Recognition of a YtkA-like protein by a nanobody

The target is a YtkA-like domain-containing protein from Paenibacillus ginsengarvi.

Target sequence: MYAVSIESPEQIKIKEVFSMTATLLNSSSNRVAIRHASKLFKFIIKDSKGKRVNVIAMADVGKVGPFGTNETLTEQYEYKLESPGQYEVSAIAVFQIGDGEHQENYELETNKLVIEVMR

Starting nanobody (both chains are numbered sequentially): QVQLVESGGGLVRTGGSLRLSCAASGSFSRFAGRKWYRQAPGLQREWIATILIGGTVNYASSVEGRFTGSRENEETVYLYLNNLEPEDTAVYYCEVRDIVDNESYWGQGTQVTVSS

Backbone model:
């Protein structure tokens, strides 16, 4: 069992840099091997019309490491929004568990939060 | 299972300072971070600050520059209230979300009263 979540501010001003954190928890009873790209999470910011406003460009350099019971892996993401209004934020964790013939692929989306961007 | 206890509130003069604390019990690896809110009588609850797991803090504009949030450890976060004004009078609440069940947990709050 693997769980994911995102945290963010609830209100920001336009052009104010803000931070979000996404977290992946190993809530299983097993210590496992985890594999993912250079980033574990793809952060998603959508405007009130559902249009994604952020672009993430990065080189995919794989990472492999241990992932113990009750361990967490976290990533912070900073952004700045240019227009007022409500935005929906979430993130998708993309990773693999295990090795070789027994590798399991995971794509888990966090909860969704709303950020109000004030003039 | 998760229990939150806020403390550190009290009566203080305008311009004074307080340190609020929020202690959480339970399995702490399951928390996504900590938030502070406040609620004055007759008003809606107001978000004040989000303390992210990595220690970065986002503030509401109404308190930025006057309030400072920090993480002491996995169990305890603080909110330092400086240059307090009468409009800061409220019950201050701490909130945490459990990553596994995606539910929010709240303390009972701590009263802050700022006299002129």
């Amino acid at each position: 069992m693997y769980a994911v979540s995102i945290e963010s501010p609830e209100q920001i001003k336009i052009k104010e840099v803000f931070s979000m954190t996404a977290t992946l928890l190993n809530s299983s009873s097993n210590r496992v091997a985890i594999r993912h790209a250079s980033k574990l999470f793809k952060f998603i910011i959508k405007d009130s019309k559902g249009k994604r406003v952020n672009v993430i460009a990065m080189a995919d350099v794989g990472k492999v490491g241990p992932f113990g019971t009750n361990e967490t892996l976290t990533e912070q993401y900073e952004y700045k929004l240019e227009s007022p209004g409500q935005y929906e934020v979430s993130a998708i964790a993309v990773f693999q568990i295990g090795d070789g013939e027994h590798q399991e692929n995971y794509e888990l989306e966090t909860n969704k939060l709303v950020i109000e961007v004030m003039r | 299972q998760v229990q939150l206890v806020e403390s550190g509130g009290g009566l203080v003069r305008t311009g004074g300072s307080l340190r609020l604390s929020c202690a959480a019990s339970g399995s702490f690896s399951r928390f996504a971070g900590r938030k502070w809110y406040r609620q004055a009588p007759g008003l809606q609850r107001e978000w004040i600050a989000t303390i992210l797991i990595g220690g970065t803090v986002n503030y509401a504009s109404s308190v930025e520059g006057r309030f400072t949030g920090s993480r002491e450890n996995e169990e305890t976060v603080y909110l330092y209230l400086n240059n307090l004004e009468p409009e800061d009078t409220a019950v201050y609440y701490c909130e945490v979300r459990d990553i596994v069940d995606n539910e929010s947990y709240w303390g009972q709050g701590t009263q802050v009263t700022v006299s002129s």

All structures and effects described here are computed predictions; none comes from measurement.

The first variant is Arg97→Leu + Ile99→Gln, in the binder's CDR3. Arg97 forms a salt bridge with target Glu7 and hydrogen bonds to Asn111 and the Ile6 backbone, while Ile99 lies against target Ala3, Val4, Ser5, Thr23 and Leu25. The result is predicted to be a far poorer binder than the parent sequence, the best design so far. It has no reliable binding geometry. Losing a charge pair and making a nonpolar contact polar could each be responsible.

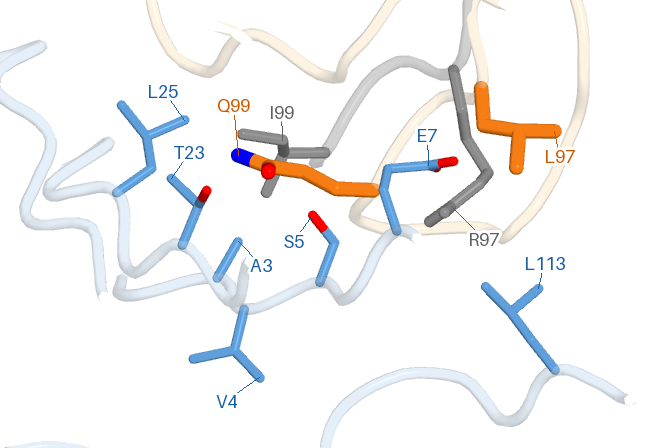
Arg97→Leu + Ile99→Gln near target Glu7, Thr23 and Leu25, with old side chains gray, new ones orange and target residues blue. Only one of the repeated predictions is pictured each time, with dashes for its possible hydrogen bonds; the description keeps to bonds found in a majority of the models.

Asn58→Gly removes a CDR2 side chain that rests on target Pro9 and hydrogen bonds to the Ser19 backbone. In a word, the prediction is worse, and by a wide margin. The model cannot place this variant with confidence. Glycine can replace neither contact and may also loosen the binder's backbone.

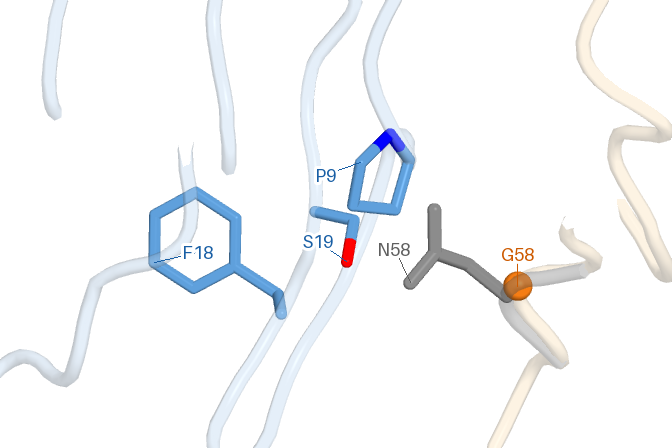
Asn58→Gly beside target Pro9, Phe18 and Ser19.

In Ser29→Thr + Thr56→Gln + Asn58→Ile + Asn102→His, all three CDRs change. On the target, Ser29 grazes Leu25, Thr56 hydrogen bonds to Gln76, Asn58 holds Pro9 and Ser19, and Asn102 leans on Asn111. The combination is a heavy loser for predicted binding, and no dependable complex emerges. Isoleucine cannot make the hydrogen bond of Asn58, although any of the mutations may contribute.

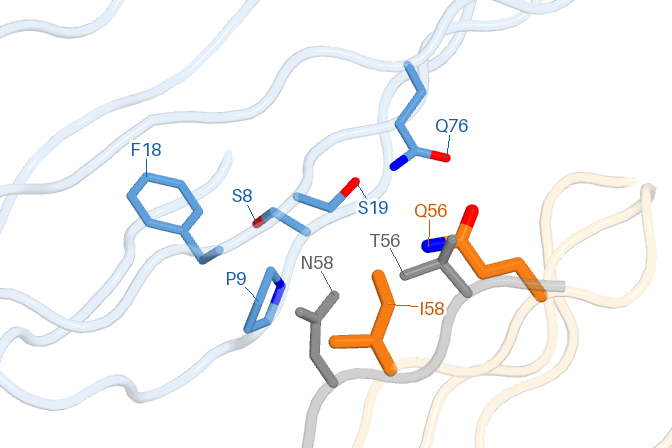
Thr56→Gln and Asn58→Ile near target Pro9, Ser19 and Gln76.

Thr56→Ile replaces the CDR2 hydroxyl that bonds to target Gln76 with a larger, nonpolar branch. After this mutation, the computed affinity is much lower, and the binding mode is uncertain. In this parent sequence, isoleucine apparently cannot make up for the lost hydrogen bond.

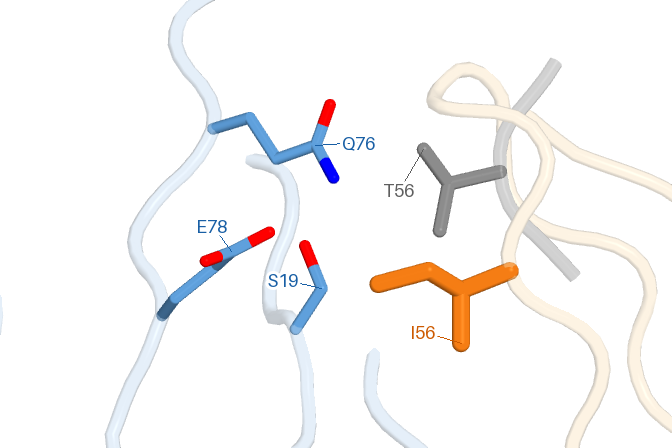
Thr56→Ile beside target Ser19, Gln76 and Glu78.

Phe28→Asn alters a CDR1 residue with no persistent target contact. The variant is expected to bind more avidly than the parent sequence, and takes its place. Asn28 also stays clear of the target. Elsewhere, binder Arg97 settles against target Asn111 and releases the Ile6 backbone, binder Lys35 loses its salt bridge to target Glu7, and binder Glu95 approaches the like charge of target Glu10. These shifts do not explain the gain, which may arise from the conformation of CDR1.

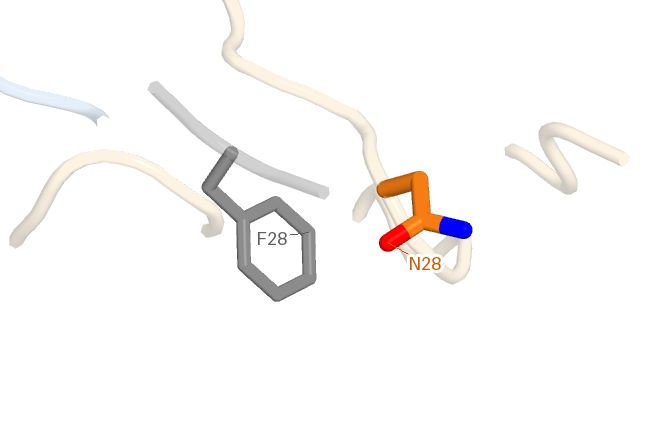
Phe28→Asn, with no target residue near enough to be drawn.

Ser104→Asn changes a CDR3 residue that likewise has no lasting contact with the target. Predicted affinity stands about level with that of the parent sequence, which is retained. Asn104 finds no partner. Binder Arg97 loses its salt bridge to target Glu7, suggesting that this pair is dispensable.

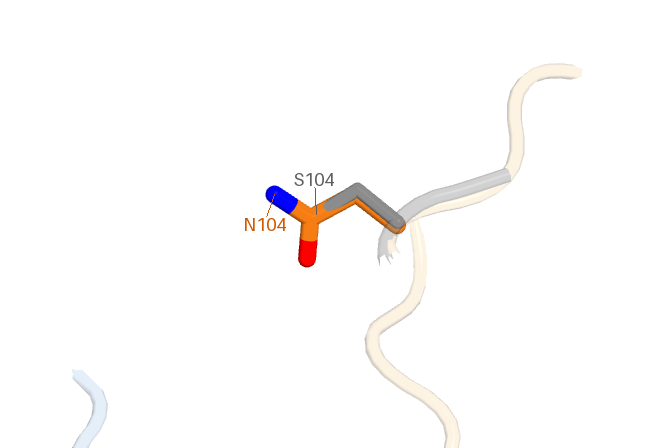
Ser104→Asn, with no target residue within drawing range.

The next variant is Arg30→His + Leu52→Phe + Thr56→Val + Asn102→Gln. Arg30 in CDR1 touches target Leu25 and Asn70 and bonds to the latter's backbone; Leu52 in CDR2 covers target Glu7, Ser19, Met20 and Thr21. Thr56 bonds to target Gln76, and Asn102 brushes Val4, Ser5 and Asn111. The model indicates a much poorer binder than the parent sequence, without a trustworthy orientation. Shorter reach at 30, extra bulk at 52 and the missing hydroxyl at 56 are all possible causes.

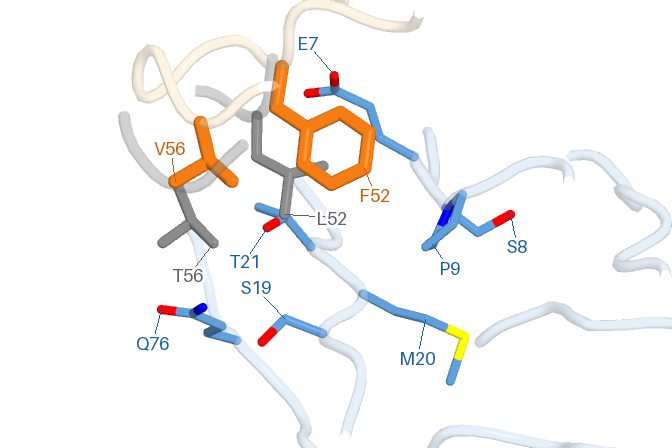
Leu52→Phe and Thr56→Val near target Glu7, Thr21 and Gln76.

Arg30→Lys + Ala32→Gly + Leu52→His + Thr56→Ile revisits three of those positions, with their contacts as just described, and trims CDR1's Ala32, which rests on target Glu7. The one-word forecast is better, and this becomes the parent sequence. Lys30 keeps the bond to the target Asn70 backbone and lies along Leu25 and Thr72. His52 hydrogen bonds to target Thr21, and Ile56 fits against Ser19 and Gln76. Gly32 only skims target Glu7, but the backbones of binder Gly33 and Ile53 now bond to that glutamate. Binder Ile53 leaves target Thr23, and binder Asn58 loses its bond to target Ser19.

Removing the alanine methyl may let Glu7 reach the binder's backbone, while histidine suits a strand bearing hydroxyl groups. No mutation can be credited individually, but Ile56, so costly alone, evidently depends on its surroundings.

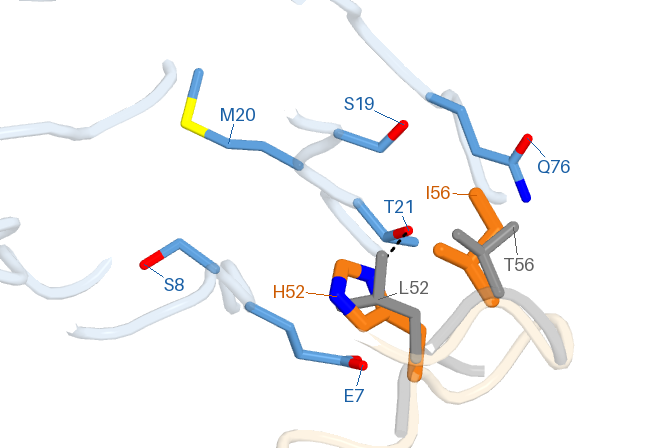
Leu52→His and Thr56→Ile against target Glu7, Ser19, Thr21 and Gln76.

Gly54→Asp + Ile56→Phe + Ile99→Thr + Asn102→Val spans CDR2 and CDR3. On the target, Gly54 lightly meets Gln76, Ile56 covers Ser19 and Gln76, Ile99 contacts Ala3, Ser5, Thr23 and Leu25, and Asn102 skims Val4 and Asn111. By prediction, the set is a decided loser for binding, with no credible docked arrangement. Crowding near target Gln76 or reduced nonpolar contact at binder position 99 could account for it.

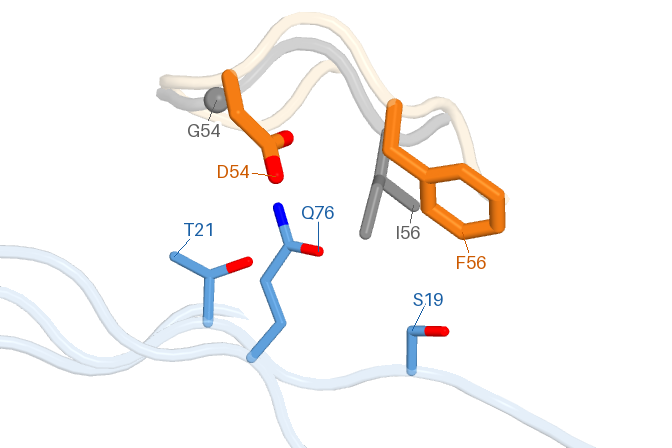
Gly54→Asp and Ile56→Phe near target Ser19, Thr21 and Gln76.

His52→Phe + Ile56→Ser alters the histidine bonded to target Thr21 and the isoleucine against Ser19 and Gln76. The modelled affinity afterwards is far lower. Phe52 still covers target Glu7, Met20 and Thr21 and adds Ser8, but its ring cannot make the hydrogen bond. Ser56 has no stable contact. The cost probably reflects one or both of these losses.

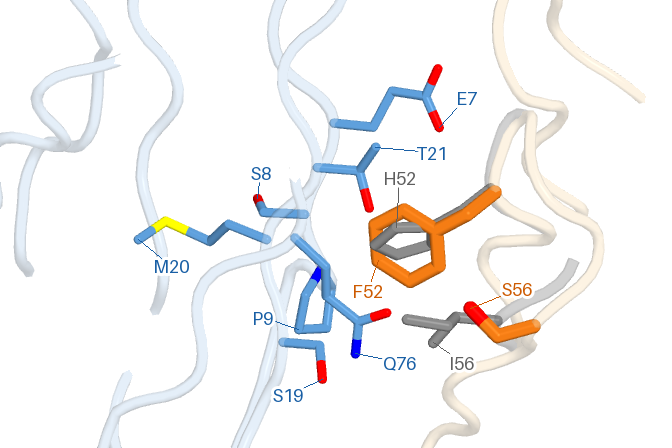
His52→Phe and Ile56→Ser near target Ser8, Ser19, Thr21 and Gln76.

In Gly32→Ser + Thr50→Ser + Ile53→Leu + Val100→His, Gly32 starts out grazing target Glu7 and Val100 grazing Leu25. In CDR2, Thr50 touches target Ser8 and bonds to its backbone, and Ile53 touches Glu7 and bonds to it through the main chain. This variant is expected to bind about as well as the parent sequence, which stays. Ser50 and Leu53 preserve both hydrogen bonds, and Leu53 reaches target Thr23, Thr72 and Thr74. Ser32 and His100 make fuller contact with their target neighbors, while binder Ile99 leaves target Thr23 and Arg97 leaves Asn111. Gains and losses may simply cancel.

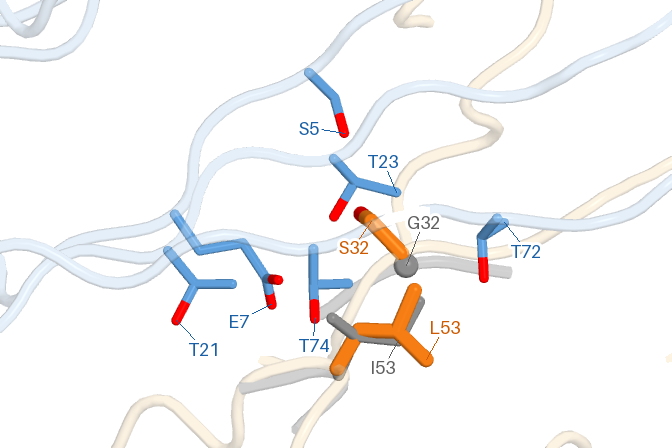
Gly32→Ser and Ile53→Leu near target Glu7, Thr23, Thr72 and Thr74.

Gly33→Pro + His52→Phe changes the CDR1 glycine whose backbone bonds to target Glu7, along with the histidine bonded to Thr21. Computed affinity stands far below that of the parent sequence, and the complex is poorly defined. Proline lacks an amide hydrogen and phenylalanine a polar ring atom, so both bonds are presumably forfeited.

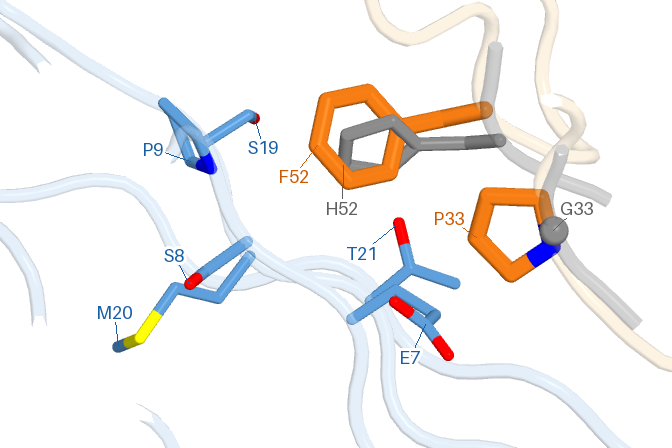
Gly33→Pro and His52→Phe near target Glu7, Met20 and Thr21.

Asn58→Ala + Ile99→Arg shortens the residue on target Pro9 and puts a charge in place of the isoleucine against Ala3, Ser5, Thr23 and Leu25. This is likely a far poorer binder than the parent sequence, and the model settles on no firm placement. Alanine may cover the proline too thinly, and arginine seems ill suited to an uncharged patch.

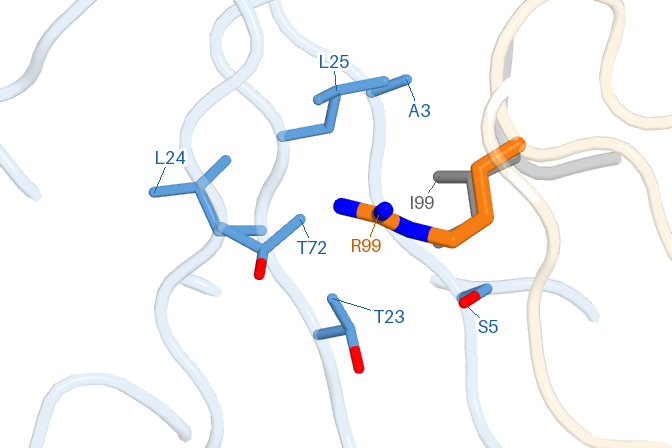
Ile99→Arg near target Ala3, Ser5, Thr23 and Leu25.

Asn102→Gln + Ser104→Asn lengthens a CDR3 amide that just reaches target Val4 and Asn111, and replaces a serine with no regular contact. Summed up, the prediction is better, and both mutations enter the parent sequence. Gln102 hydrogen bonds to the target Val4 backbone, while Asn104 remains free. Binder Lys35 gains contact with target Glu10, and Ile99 loses target Ser5. Since Ser104→Asn alone is neutral in an earlier background, glutamine's extra reach is the more plausible cause, though it is not tested separately.

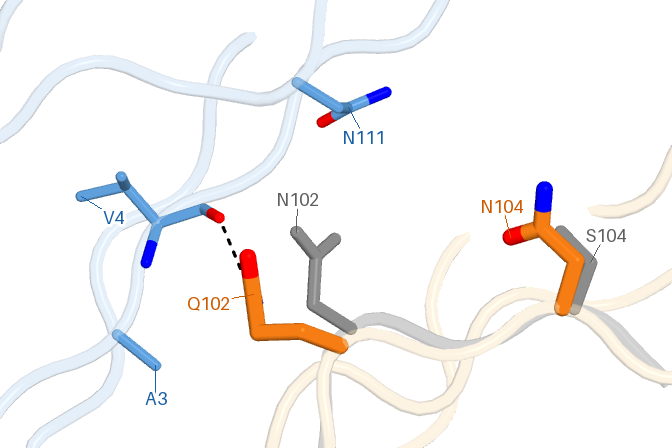
Asn102→Gln + Ser104→Asn, with target Ala3, Val4 and Asn111.

Gly33→Ser + Asn58→Arg enlarges the glycine bonded to target Glu7 and the asparagine resting on Pro9. The pair is a major loser for predicted binding. Ser33 adds a hydrogen bond to target Glu7, and Arg58 forms a salt bridge with Glu16. However, binder Tyr37 loses close contact with target Glu10, Trp47 leaves Pro9, and Thr50 loses its bond to Ser8. The added bulk may pry this target loop from the binder, outweighing the new bonds.

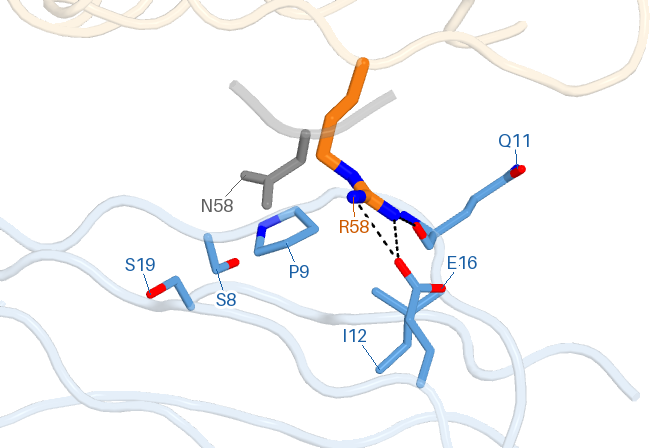
Asn58→Arg near target Ser8, Pro9 and Glu16.

Gly33→Asn + His52→Leu again changes the binder's hydrogen-bond partners for target Glu7 and Thr21. Expected affinity is much lower after these mutations, and no convincing complex forms in the model. Asparagine may crowd the glutamate, and leucine cannot bond to the threonine.

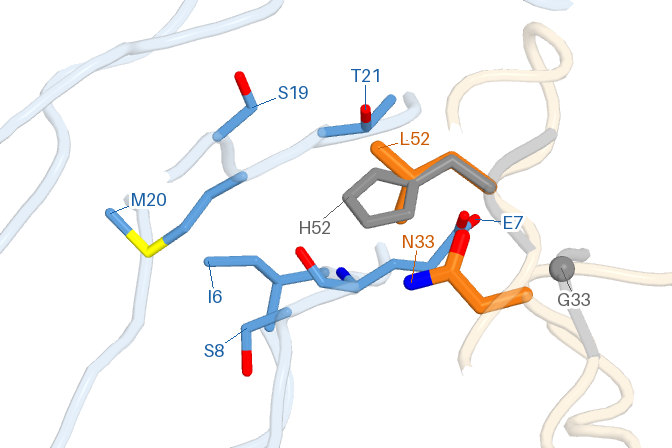
Gly33→Asn and His52→Leu near target Glu7, Ser19 and Thr21.

Gly32→Ser + His52→Phe + Ile56→Val + Ile99→Leu affects residues that, respectively, skim target Glu7, bond to Thr21, cover Ser19 and Gln76, and rest on Ala3, Thr23 and Leu25. The variant is predicted to bind less avidly than the parent sequence. Ser32 changes little, and Phe52 spreads onto target Ser8 and Ser19 but lacks the hydrogen bond. Val56 and Leu99 make only glancing contacts. Even conservative exchanges appear able to loosen the fit.

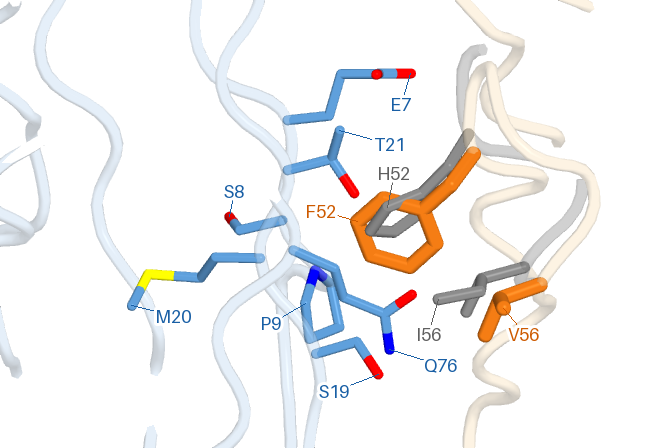
His52→Phe and Ile56→Val near target Ser19, Thr21 and Gln76.

Asn58→Tyr places an aromatic ring where asparagine meets target Pro9. Modelled affinity stands far below that of the parent sequence. Tyr58 touches target Pro9 and Phe18 and bonds to the Ser19 backbone, but binder Tyr37, Trp47 and Thr50 lose the same contacts as in the Arg58 variant. This single mutation supports the inference that a large residue here displaces the target loop.

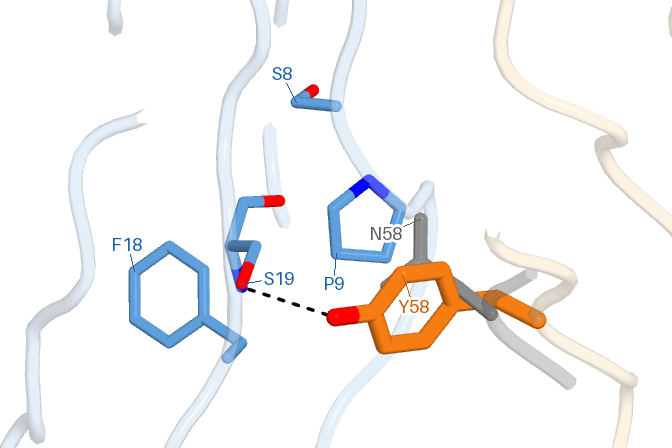
Asn58→Tyr beside target Pro9, Phe18 and Ser19.

The best design overall carries Phe28→Asn + Arg30→Lys + Ala32→Gly + Leu52→His + Thr56→Ile + Asn102→Gln + Ser104→Asn. It is predicted to bind far better than the starting nanobody, through a confidently modelled interface.

Final sequence: QVQLVESGGGLVRTGGSLRLSCAASGSNSKFGGRKWYRQAPGLQREWIATIHIGGIVNYASSVEGRFTGSRENEETVYLYLNNLEPEDTAVYYCEVRDIVDQENYWGQGTQVTVSS

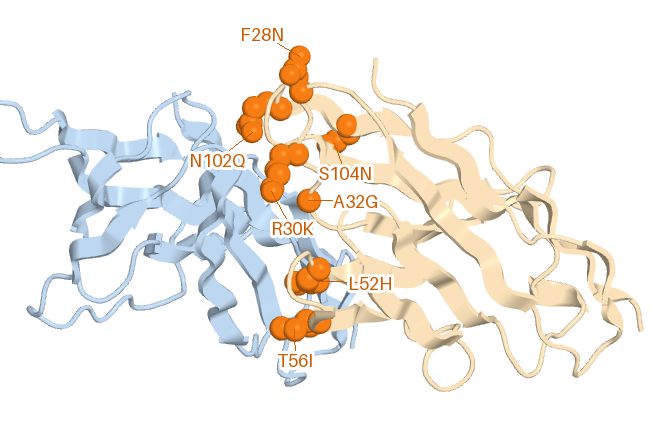
The final complex, with the target pale blue, the binder pale orange and the side chains that differ from the start as orange spheres.

The predictions favor a binder that fits closely around the target's Ser8–Pro9–Glu10 loop. Framework Lys35 and Tyr37 supply a positive charge and a hydrogen bond for target Glu10, Trp47 lays a ring against Pro9, and a small hydroxyl side chain at binder position 50 bonds to the target Ser8 backbone. Asparagine is preferred at binder position 58, where every replacement tried, smaller or larger, belongs to a much poorer variant.

Along the target's strands, the favored binder offers Glu7 backbone hydrogen bonds from Gly33 and residue 53, and offers Thr21 the polar ring of His52. Binder Ile99 suits the patch around target Leu25, and Ile56 suits target Ser19 and Gln76, though only alongside its accompanying mutations. Long polar side chains, Lys30 and Gln102, reach the target backbone at Asn70 and Val4. The predictions discourage replacing Gly33, phenylalanine at 52 and polar residues at 99, although these are seen only in combinations. They also weigh against any new contact gained at the expense of the hold on the target loop.